The starting design is an antibody Fv, modelled against a phosphatase from Vibrio vulnificus.

Target sequence: MNILFVCSRNKLRSPTGEAVFANSSDMEVRSAGISNDAQVPVSVEDVEWADVIFVMEQSQKSKLIKKFRGQINRQRIICLGIPDIYKYMDPELVEIFKRKVPQYL

Starting design: VH: QVQLVQSGAEVKKPGSSVKVSCKASGGSFKINPFSWVRQAPGQGLEWMGGINKIFSEENYAQKFQGRVTITADESSAYMELSSLRSEDTAVYYCATHDPDENILGFAYWGQGTLVTVSS VL: DIQMTQSPSTLSASVGDRVTITCRASQNIDDDLAWYQQKPGKAPNLLIYKASNLHTGVPSRFSGSGSGTEFTLTISSLQPDDLATYYCQQYYVPYTFGQGTKVEVK

Predicted starting complex, target first:
Amino acid sequence: MNILFVCSRNKLRSPTGEAVFANSSDMEVRSAGISNDAQVPVSVEDVEWADVIFVMEQSQKSKLIKKFRGQINRQRIICLGIPDIYKYMDPELVEIFKRKVPQYL
Amino acid sequence: QVQLVQSGAEVKKPGSSVKVSCKASGGSFKINPFSWVRQAPGQGLEWMGGINKIFSEENYAQKFQGRVTITADESSAYMELSSLRSEDTAVYYCATHDPDENILGFAYWGQGTLVTVSS
Amino acid sequence: DIQMTQSPSTLSASVGDRVTITCRASQNIDDDLAWYQQKPGKAPNLLIYKASNLHTGVPSRFSGSGSGTEFTLTISSLQPDDLATYYCQQYYVPYTFGQGTKVEVK
């Protein structure tokens, strides 16, 4: 199962999600940012590779769907509702990912 | 469309164990996770526990810790309740969410399995 | 475990009445709340998820509201088919059901 975590800049939230699930069996994980100036911008290849895409905020889901309309067909796109207030690998953010992500899988 | 089909009704003696099965079929995605919910006659719904096959994780309601074991294989989940008492007489349901709709409420339920515990 | 308390336990109303059922969580559960309808001898049926979203096929007379610790299920115009027991359920951390509300039609 291929999982893509997406936030705006790919600095804090989405790399934390990737790190939390990096060693999960039967899963491959990536992270990216929806902004053009992100560390790793979301590519067409990332979208086509993904089975499940987790975004942090509803605005990111809307941007992703608009930008990649032609490549989105069977991917599940799920908003986790995680605000932009956490540092990379913040223990509270790690627990939020551990609580929310498995419920959808 | 997901369907959950459970094993048949059972009559058990106090102190014994029961194992109920739940077979999943249908849907566009692999069915996971599974939950077990019971309902004693005339009583409310009670979540017992669940299993996530992808993460190899089980969790149990505190009330059932130590007496319930939930396992799964490729298409089925199992719930075993040990040291049965008369108050364990109930209908036992398996349930899961709808992965095709990304809905976390229990959209799919098995038909229920009546377990009767009597001397 | 998070406790979920429903009120009332039993409710009688006439066809056409507006019916309100409340559910209170012992701690914040955000909007991670579902409502179920259960008729005698049947498995529960999902009505509402994420506090306010109607599940597919649920009549529009059903609605949900609330967040945090206090939640409401409303039936805008009670129908004979709505005679059932209703349960709230949190899915924030290990799941918990409310004790149920039996709705009777006068």

Binder residues carry the prefix H: (heavy chain) or L: (light chain), and target residues have none. Numbering runs sequentially along each chain, without an antibody scheme. All structures and outcomes here are computed, and none has experimental backing.

The Fv sits over the target's C-terminal helix and a neighbouring strand. In CDR-H2, H:F55 lies against F21, M27, P102 and the terminal L105. CDR-H3 reaches R76 and I78 on the strand and Q103 and Y104 on the helix, while the light chain meets R99 and Q103. Each candidate is compared with the parent sequence, the best design up to that point.

## Candidate 1

The changes are H:S28R + H:P99Q. H:S28 in CDR-H1 has no stable contact, and H:P99 in CDR-H3 hydrogen-bonds to R76 through its backbone. With this pair, the complex is predicted to form more readily, and both are carried forward.

H:Q99 keeps the backbone bond and adds a hydrogen bond to the L105 backbone, while H:R28 grazes R74. Glutamine supplies donors that proline lacks, which may help, though neither change is tested alone.

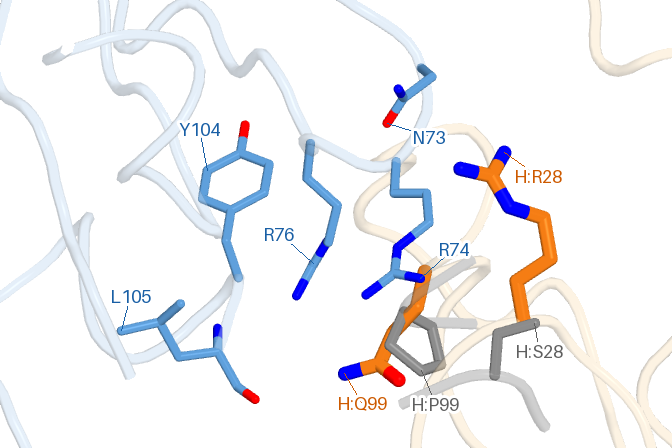
H:P99Q and H:S28R near R74, R76 and L105, with old side chains gray, new ones orange and target residues blue. The close-ups each come from a single predicted structure, whose polar contacts are dashed; the text follows the consensus of the predictions, so the two can differ.

## Candidate 2

This candidate carries H:N52F + H:L104F + L:D30R + L:Y92N. In the parent, H:N52 bonds to the P102 backbone, H:L104 rests on Q103 and Y104, L:D30 forms a salt bridge with R99, and L:Y92 lies against and bonds to R99. Predicted affinity falls steeply.

No reliable binding geometry emerges. Putting arginine where an acid faces R99 could turn attraction into repulsion, but any of the changes may contribute.

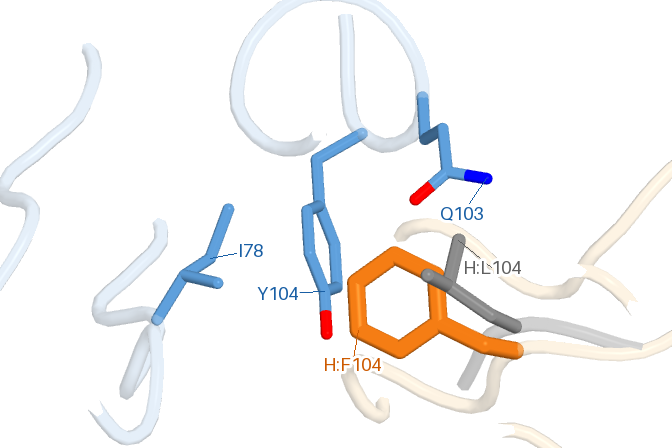
H:L104F, laid onto the earlier design's pose, with I78, Q103 and Y104.

## Candidate 3

H:N32D + H:L104S alters an asparagine that touches L105 and bonds to its backbone, along with the leucine on Q103 and Y104. Predicted affinity for the target is much worse.

The model cannot place the binder with confidence. Serine gives up leucine's nonpolar surface, and aspartate may be repelled by the terminal carboxylate of L105.

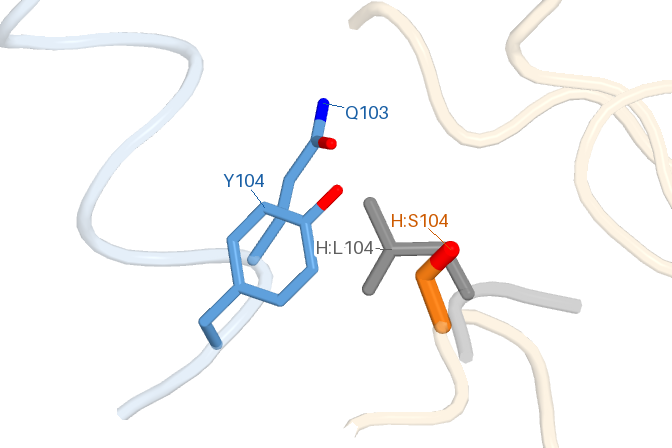
H:L104S beside Q103 and Y104.

## Candidate 4

H:P33Q replaces a CDR-H1 proline that only brushes Q103 and L105. According to the model, it increases binding, and it joins the parent sequence.

H:Q33 hydrogen-bonds to the backbone of P102 and Q103 and rests against L105. A helix end leaves carbonyls without partners, and glutamine seems well suited to reach them. The gain comes even though H:H97 loses its packing on Y104 and H:Q99 its bond to L105.

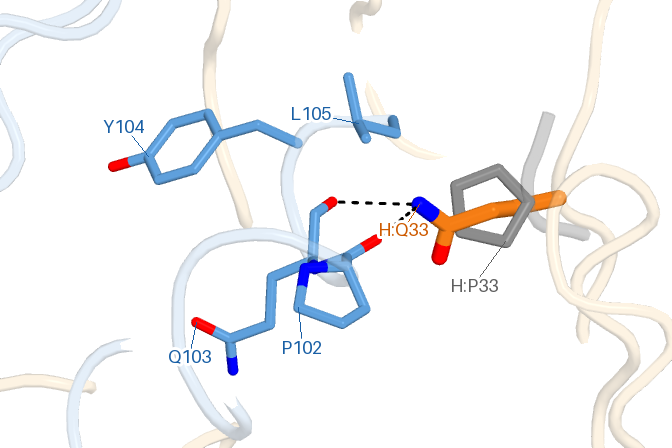
H:P33Q with P102, Q103, Y104 and L105.

## Candidate 5

Next comes H:R28K + H:N32K + H:N52V + H:Q99K. H:R28 skims N73 and R74, while H:N32, H:N52 and H:Q99 hydrogen-bond to L105, P102 and R76, respectively. The predicted consequence for complex formation is a large loss.

The placement becomes uncertain. Valine cannot make asparagine's side-chain bond, and added lysines may sit poorly near an arginine-bearing surface, but these effects cannot be separated.

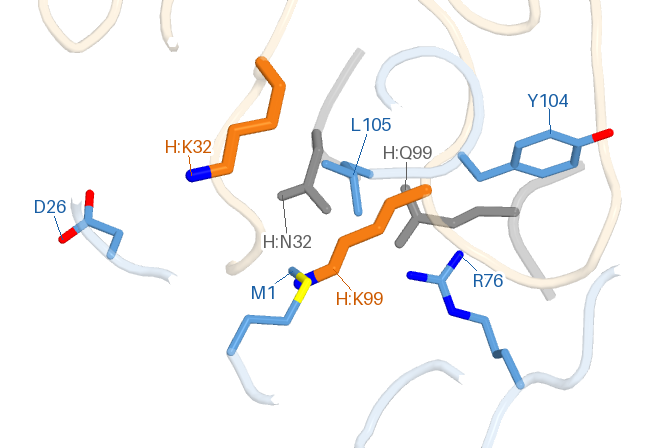
H:Q99K and H:N32K near M1, D26, R76 and L105.

## Candidate 6

H:L104Y + L:V93Y changes the leucine on Q103 and Y104 and a CDR-L3 valine at the fringe of R99. The modelled interface is far poorer than the parent's.

H:Y104 touches the target's Y104 but no longer Q103, and L:Y93 finds no lasting partner. H:N102 loses contact with Y104, which gains a hydrogen bond from L:K50. The bulkier ring may disturb a close fit, although the light-chain change could share the blame.

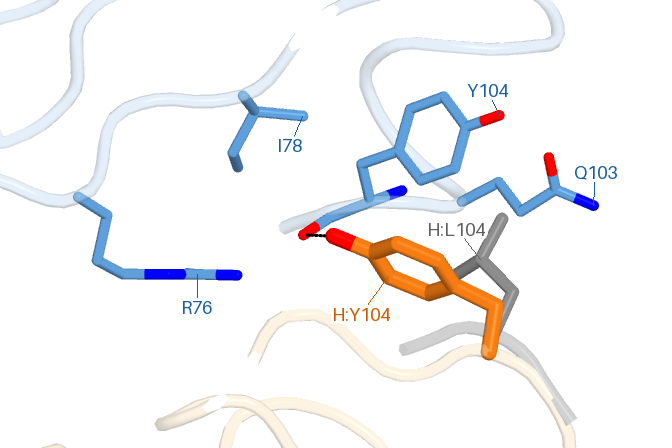
H:L104Y among R76, I78, Q103 and Y104.

## Candidate 7

H:Q99R replaces the glutamine whose backbone bonds to R76. The complex is expected to form about as readily as before, and the parent stays.

H:R99 retains that bond, lies along R76 and reaches the L105 backbone. It also brings positive charge close to R76, which may cancel the benefit.

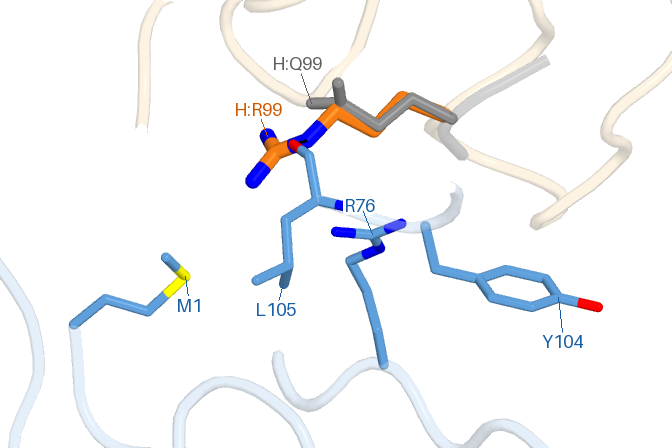
H:Q99R with M1, R76, Y104 and L105.

## Candidate 8

H:Q33S changes the glutamine that bonds to P102 and Q103 and touches L105. With it, predicted affinity falls.

H:S33 makes only glancing contact with L105, and a new bond from H:H97 to the Q103 backbone does not compensate. Serine is polar but apparently too short, so reach seems to matter here.

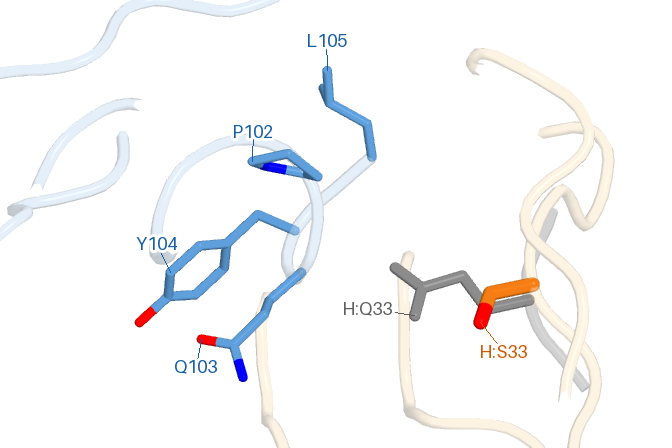
H:Q33S with P102, Q103, Y104 and L105.

## Candidate 9

H:F55Y adds a hydroxyl to the ring that lies against F21, M27, P102 and L105. Computed affinity for the target worsens.

H:Y55 keeps M27, P102 and L105 but loses F21. The likely reason is that this nonpolar pocket accommodates a polar ring tip poorly.

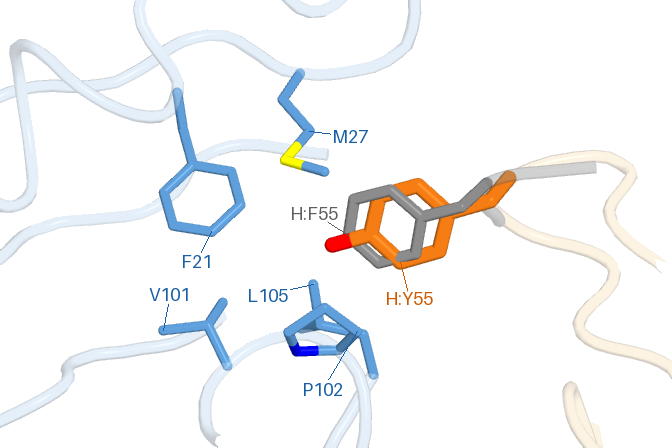
H:F55Y among F21, M27, V101, P102 and L105.

## Candidate 10

H:Q33N + H:N102R alters the glutamine at the helix end and a CDR-H3 asparagine that bonds to R76 and contacts I78 and Y104. According to the model, the pair sharply decreases binding.

No dependable pose is found. Asparagine may fall short of the helix carbonyls, and arginine would bring bulk and like charge next to R76.

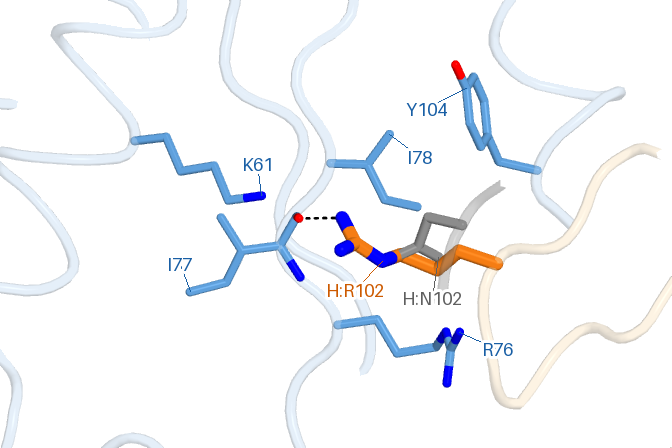
H:N102R near K61, R76, I78 and Y104.

## Candidate 11

In H:N52I + L:Y91K, the old asparagine bonds to the P102 backbone, and the old tyrosine bonds through its own backbone to Q103. The predicted effect on complex formation is a severe loss.

H:I52 trades its hydrogen bond for packing on P102, and L:K91 keeps the backbone bond. H:N32 and H:I54 even gain contacts. The lost bond or the missing tyrosine ring may matter, but the contacts hardly explain so large a drop.

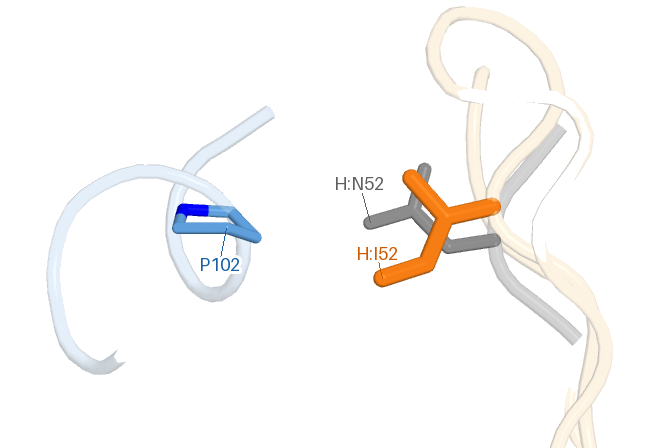
H:N52I beside P102.

## Candidate 12

H:F29Y + H:N102D changes residues that both meet R76, the phenylalanine by packing and the asparagine by a hydrogen bond. The modelled interface is about equal to the parent's, so neither is kept.

H:Y29 adds a bond to the R74 backbone, and H:D102 forms a salt bridge with R76 while still touching I78 and Y104. The cost of stripping water from these groups may offset their new interactions.

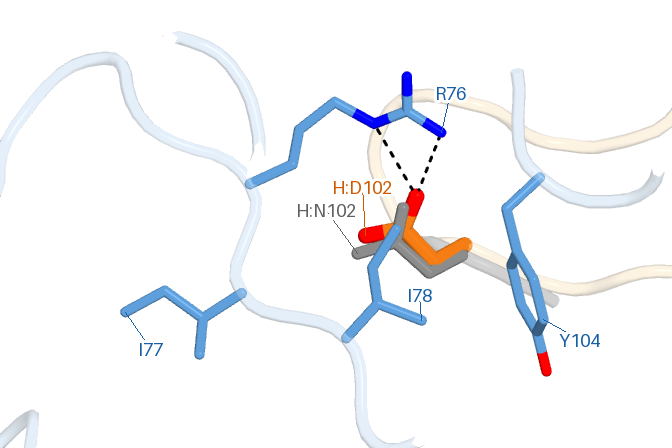
H:N102D with R76, I77, I78 and Y104.

## Candidate 13

The changes are H:F29Y + H:N32Y + H:I54L + H:H97I. H:F29 lies on R76, H:N32 bonds to the L105 backbone, H:I54 contacts M1 and L105, and H:H97 grazes Q103 and Y104. The complex is predicted to form more readily, and all four enter the parent sequence.

H:Y29 again bonds to R74, H:Y32 settles on M1, H:L54 extends to M27, and H:I97 packs against Y104. Elsewhere, H:R28 bonds to the N73 backbone and H:Q99 leans on R76, while H:Q33 loses its P102 bond. Broader nonpolar coverage plausibly explains the gain, but no single change can claim it.

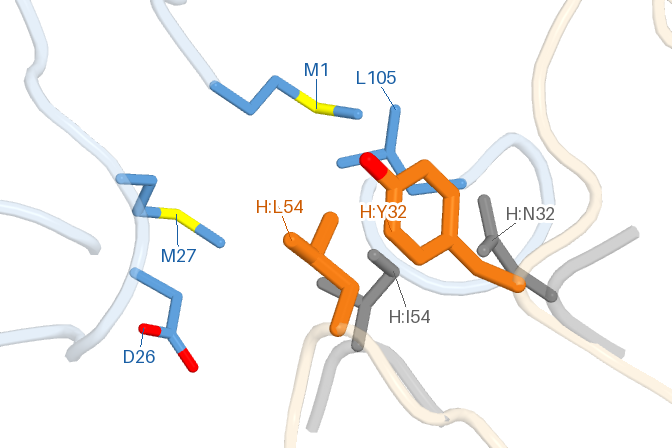
H:I54L and H:N32Y with M1, D26, M27 and L105.

## Candidate 14

This candidate combines H:N52L + H:N102R + H:L104Y + L:Y92F. H:N52 now only brushes P102 and L105, H:N102 meets R76, I78 and Y104, H:L104 covers Q103 and Y104, and L:Y92 rests on R99. Predicted affinity drops greatly.

The binder has no well-defined placement. H:N102R and H:L104Y each appear in an earlier large loss, which suggests crowding or repulsion around CDR-H3, though neither is isolated.

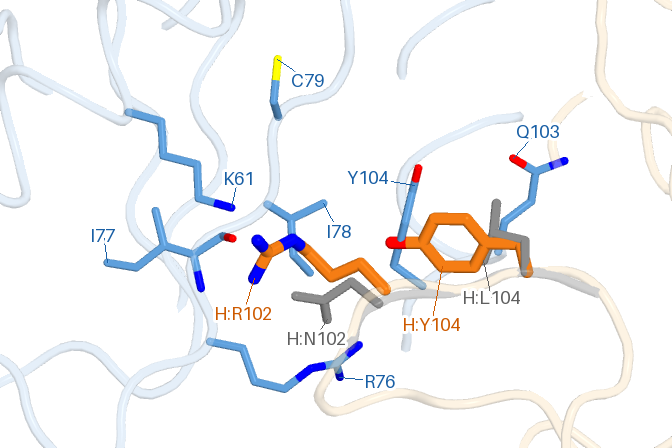
H:N102R and H:L104Y, laid onto the earlier design's pose, near R76, I78, Q103 and Y104.

## Candidate 15

H:Y32M + L:Y92E replaces the tyrosines that lie against M1 and R99, respectively. Expected affinity for the target declines.

H:M32 leaves M1 and scarcely reaches L105. L:E92 stays against R99 and adds a salt bridge, and L:D32 gains a bond to Q103. Another acid may offer little to an arginine that already has acidic partners, while aromatic surface is lost.

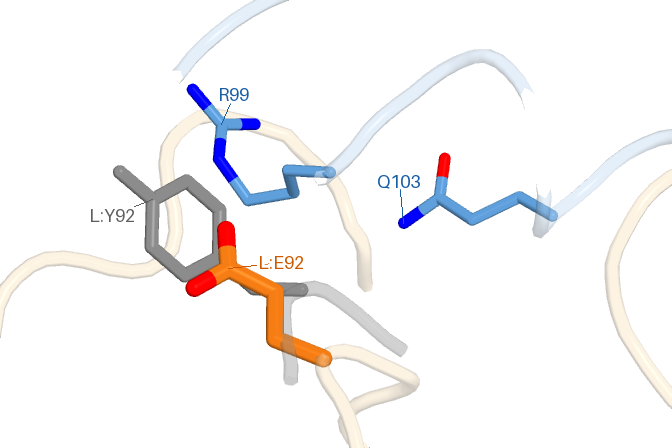
L:Y92E with R99 and Q103.

## Candidate 16

Here the changes are H:R28D + H:Y29N + H:N52L + H:L54F. H:R28 and H:Y29 bond to the backbone of N73 and R74, with H:Y29 also on R76. H:N52 skims P102 and L105, and H:L54 contacts M1, M27 and L105. According to the model, the set decreases binding.

H:D28 and H:N29 lose hold of the target, H:L52 remains marginal, and H:F54 exchanges L105 for D26. H:Y32 gains L105, but H:I97 loses Y104 and H:Q99 stops packing on R76. Releasing the N73–R74 loop is one plausible cause.

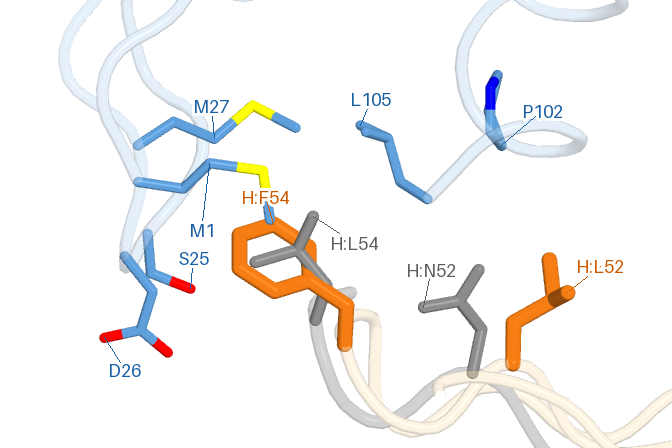
H:L54F and H:N52L near M1, D26, M27, P102 and L105.

## Candidate 17

H:E57I changes a CDR-H2 glutamate with no persistent target contact. It makes essentially no predicted difference to complex formation and is not kept.

H:I57 merely grazes P102, probably burying too little surface to matter.

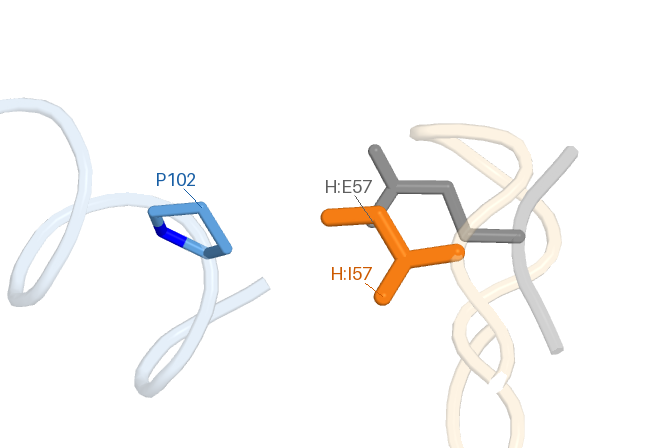
H:E57I near P102.

## What the target wants from a binder

The best design is candidate 13, which carries H:S28R + H:F29Y + H:N32Y + H:P33Q + H:I54L + H:H97I + H:P99Q. Its interface is modelled with confidence, and it is predicted to bind far better than the starting design.

Final design: VH: QVQLVQSGAEVKKPGSSVKVSCKASGGRYKIYQFSWVRQAPGQGLEWMGGINKLFSEENYAQKFQGRVTITADESSAYMELSSLRSEDTAVYYCATIDQDENILGFAYWGQGTLVTVSS VL: DIQMTQSPSTLSASVGDRVTITCRASQNIDDDLAWYQQKPGKAPNLLIYKASNLHTGVPSRFSGSGSGTEFTLTISSLQPDDLATYYCQQYYVPYTFGQGTKVEVK

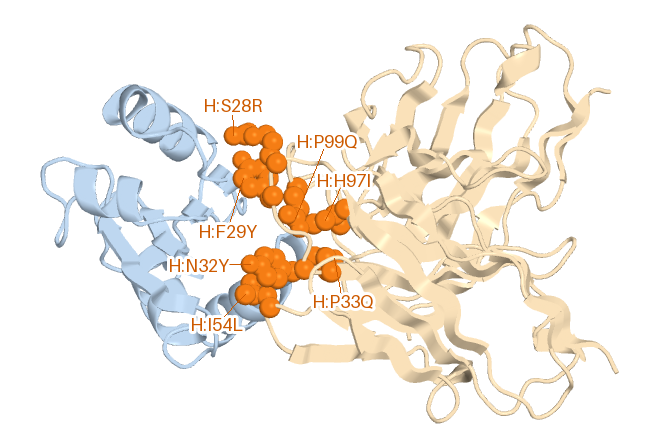
The whole final complex, with the target pale blue, the binder pale orange and side chains that differ from the start as orange spheres.

The predictions favor nonpolar cover around the target's termini: phenylalanine at H:55 against F21, M27, P102 and L105, leucine at H:54, tyrosine at H:32 on M1, and isoleucine at H:97 and leucine at H:104 on Y104. They also favor side chains long enough to bond to exposed backbone, most clearly glutamine at H:33 for Q103, with arginine at H:28 and tyrosine at H:29 for N73 and R74.

Near R76, the modelled interface accepts asparagine or, apparently, aspartate at H:102, and glutamine or arginine at H:99. R99 is served by the acids L:D30 and L:D32 and the ring of L:Y92, while L:Y91 holds Q103 through its backbone.

The clearest things to avoid are a hydroxyl on the H:55 ring and a short residue at H:33. Replacing H:L104 or H:N52, or placing arginine at H:102 or L:30, also accompanies poorer predicted binding, though always alongside other changes.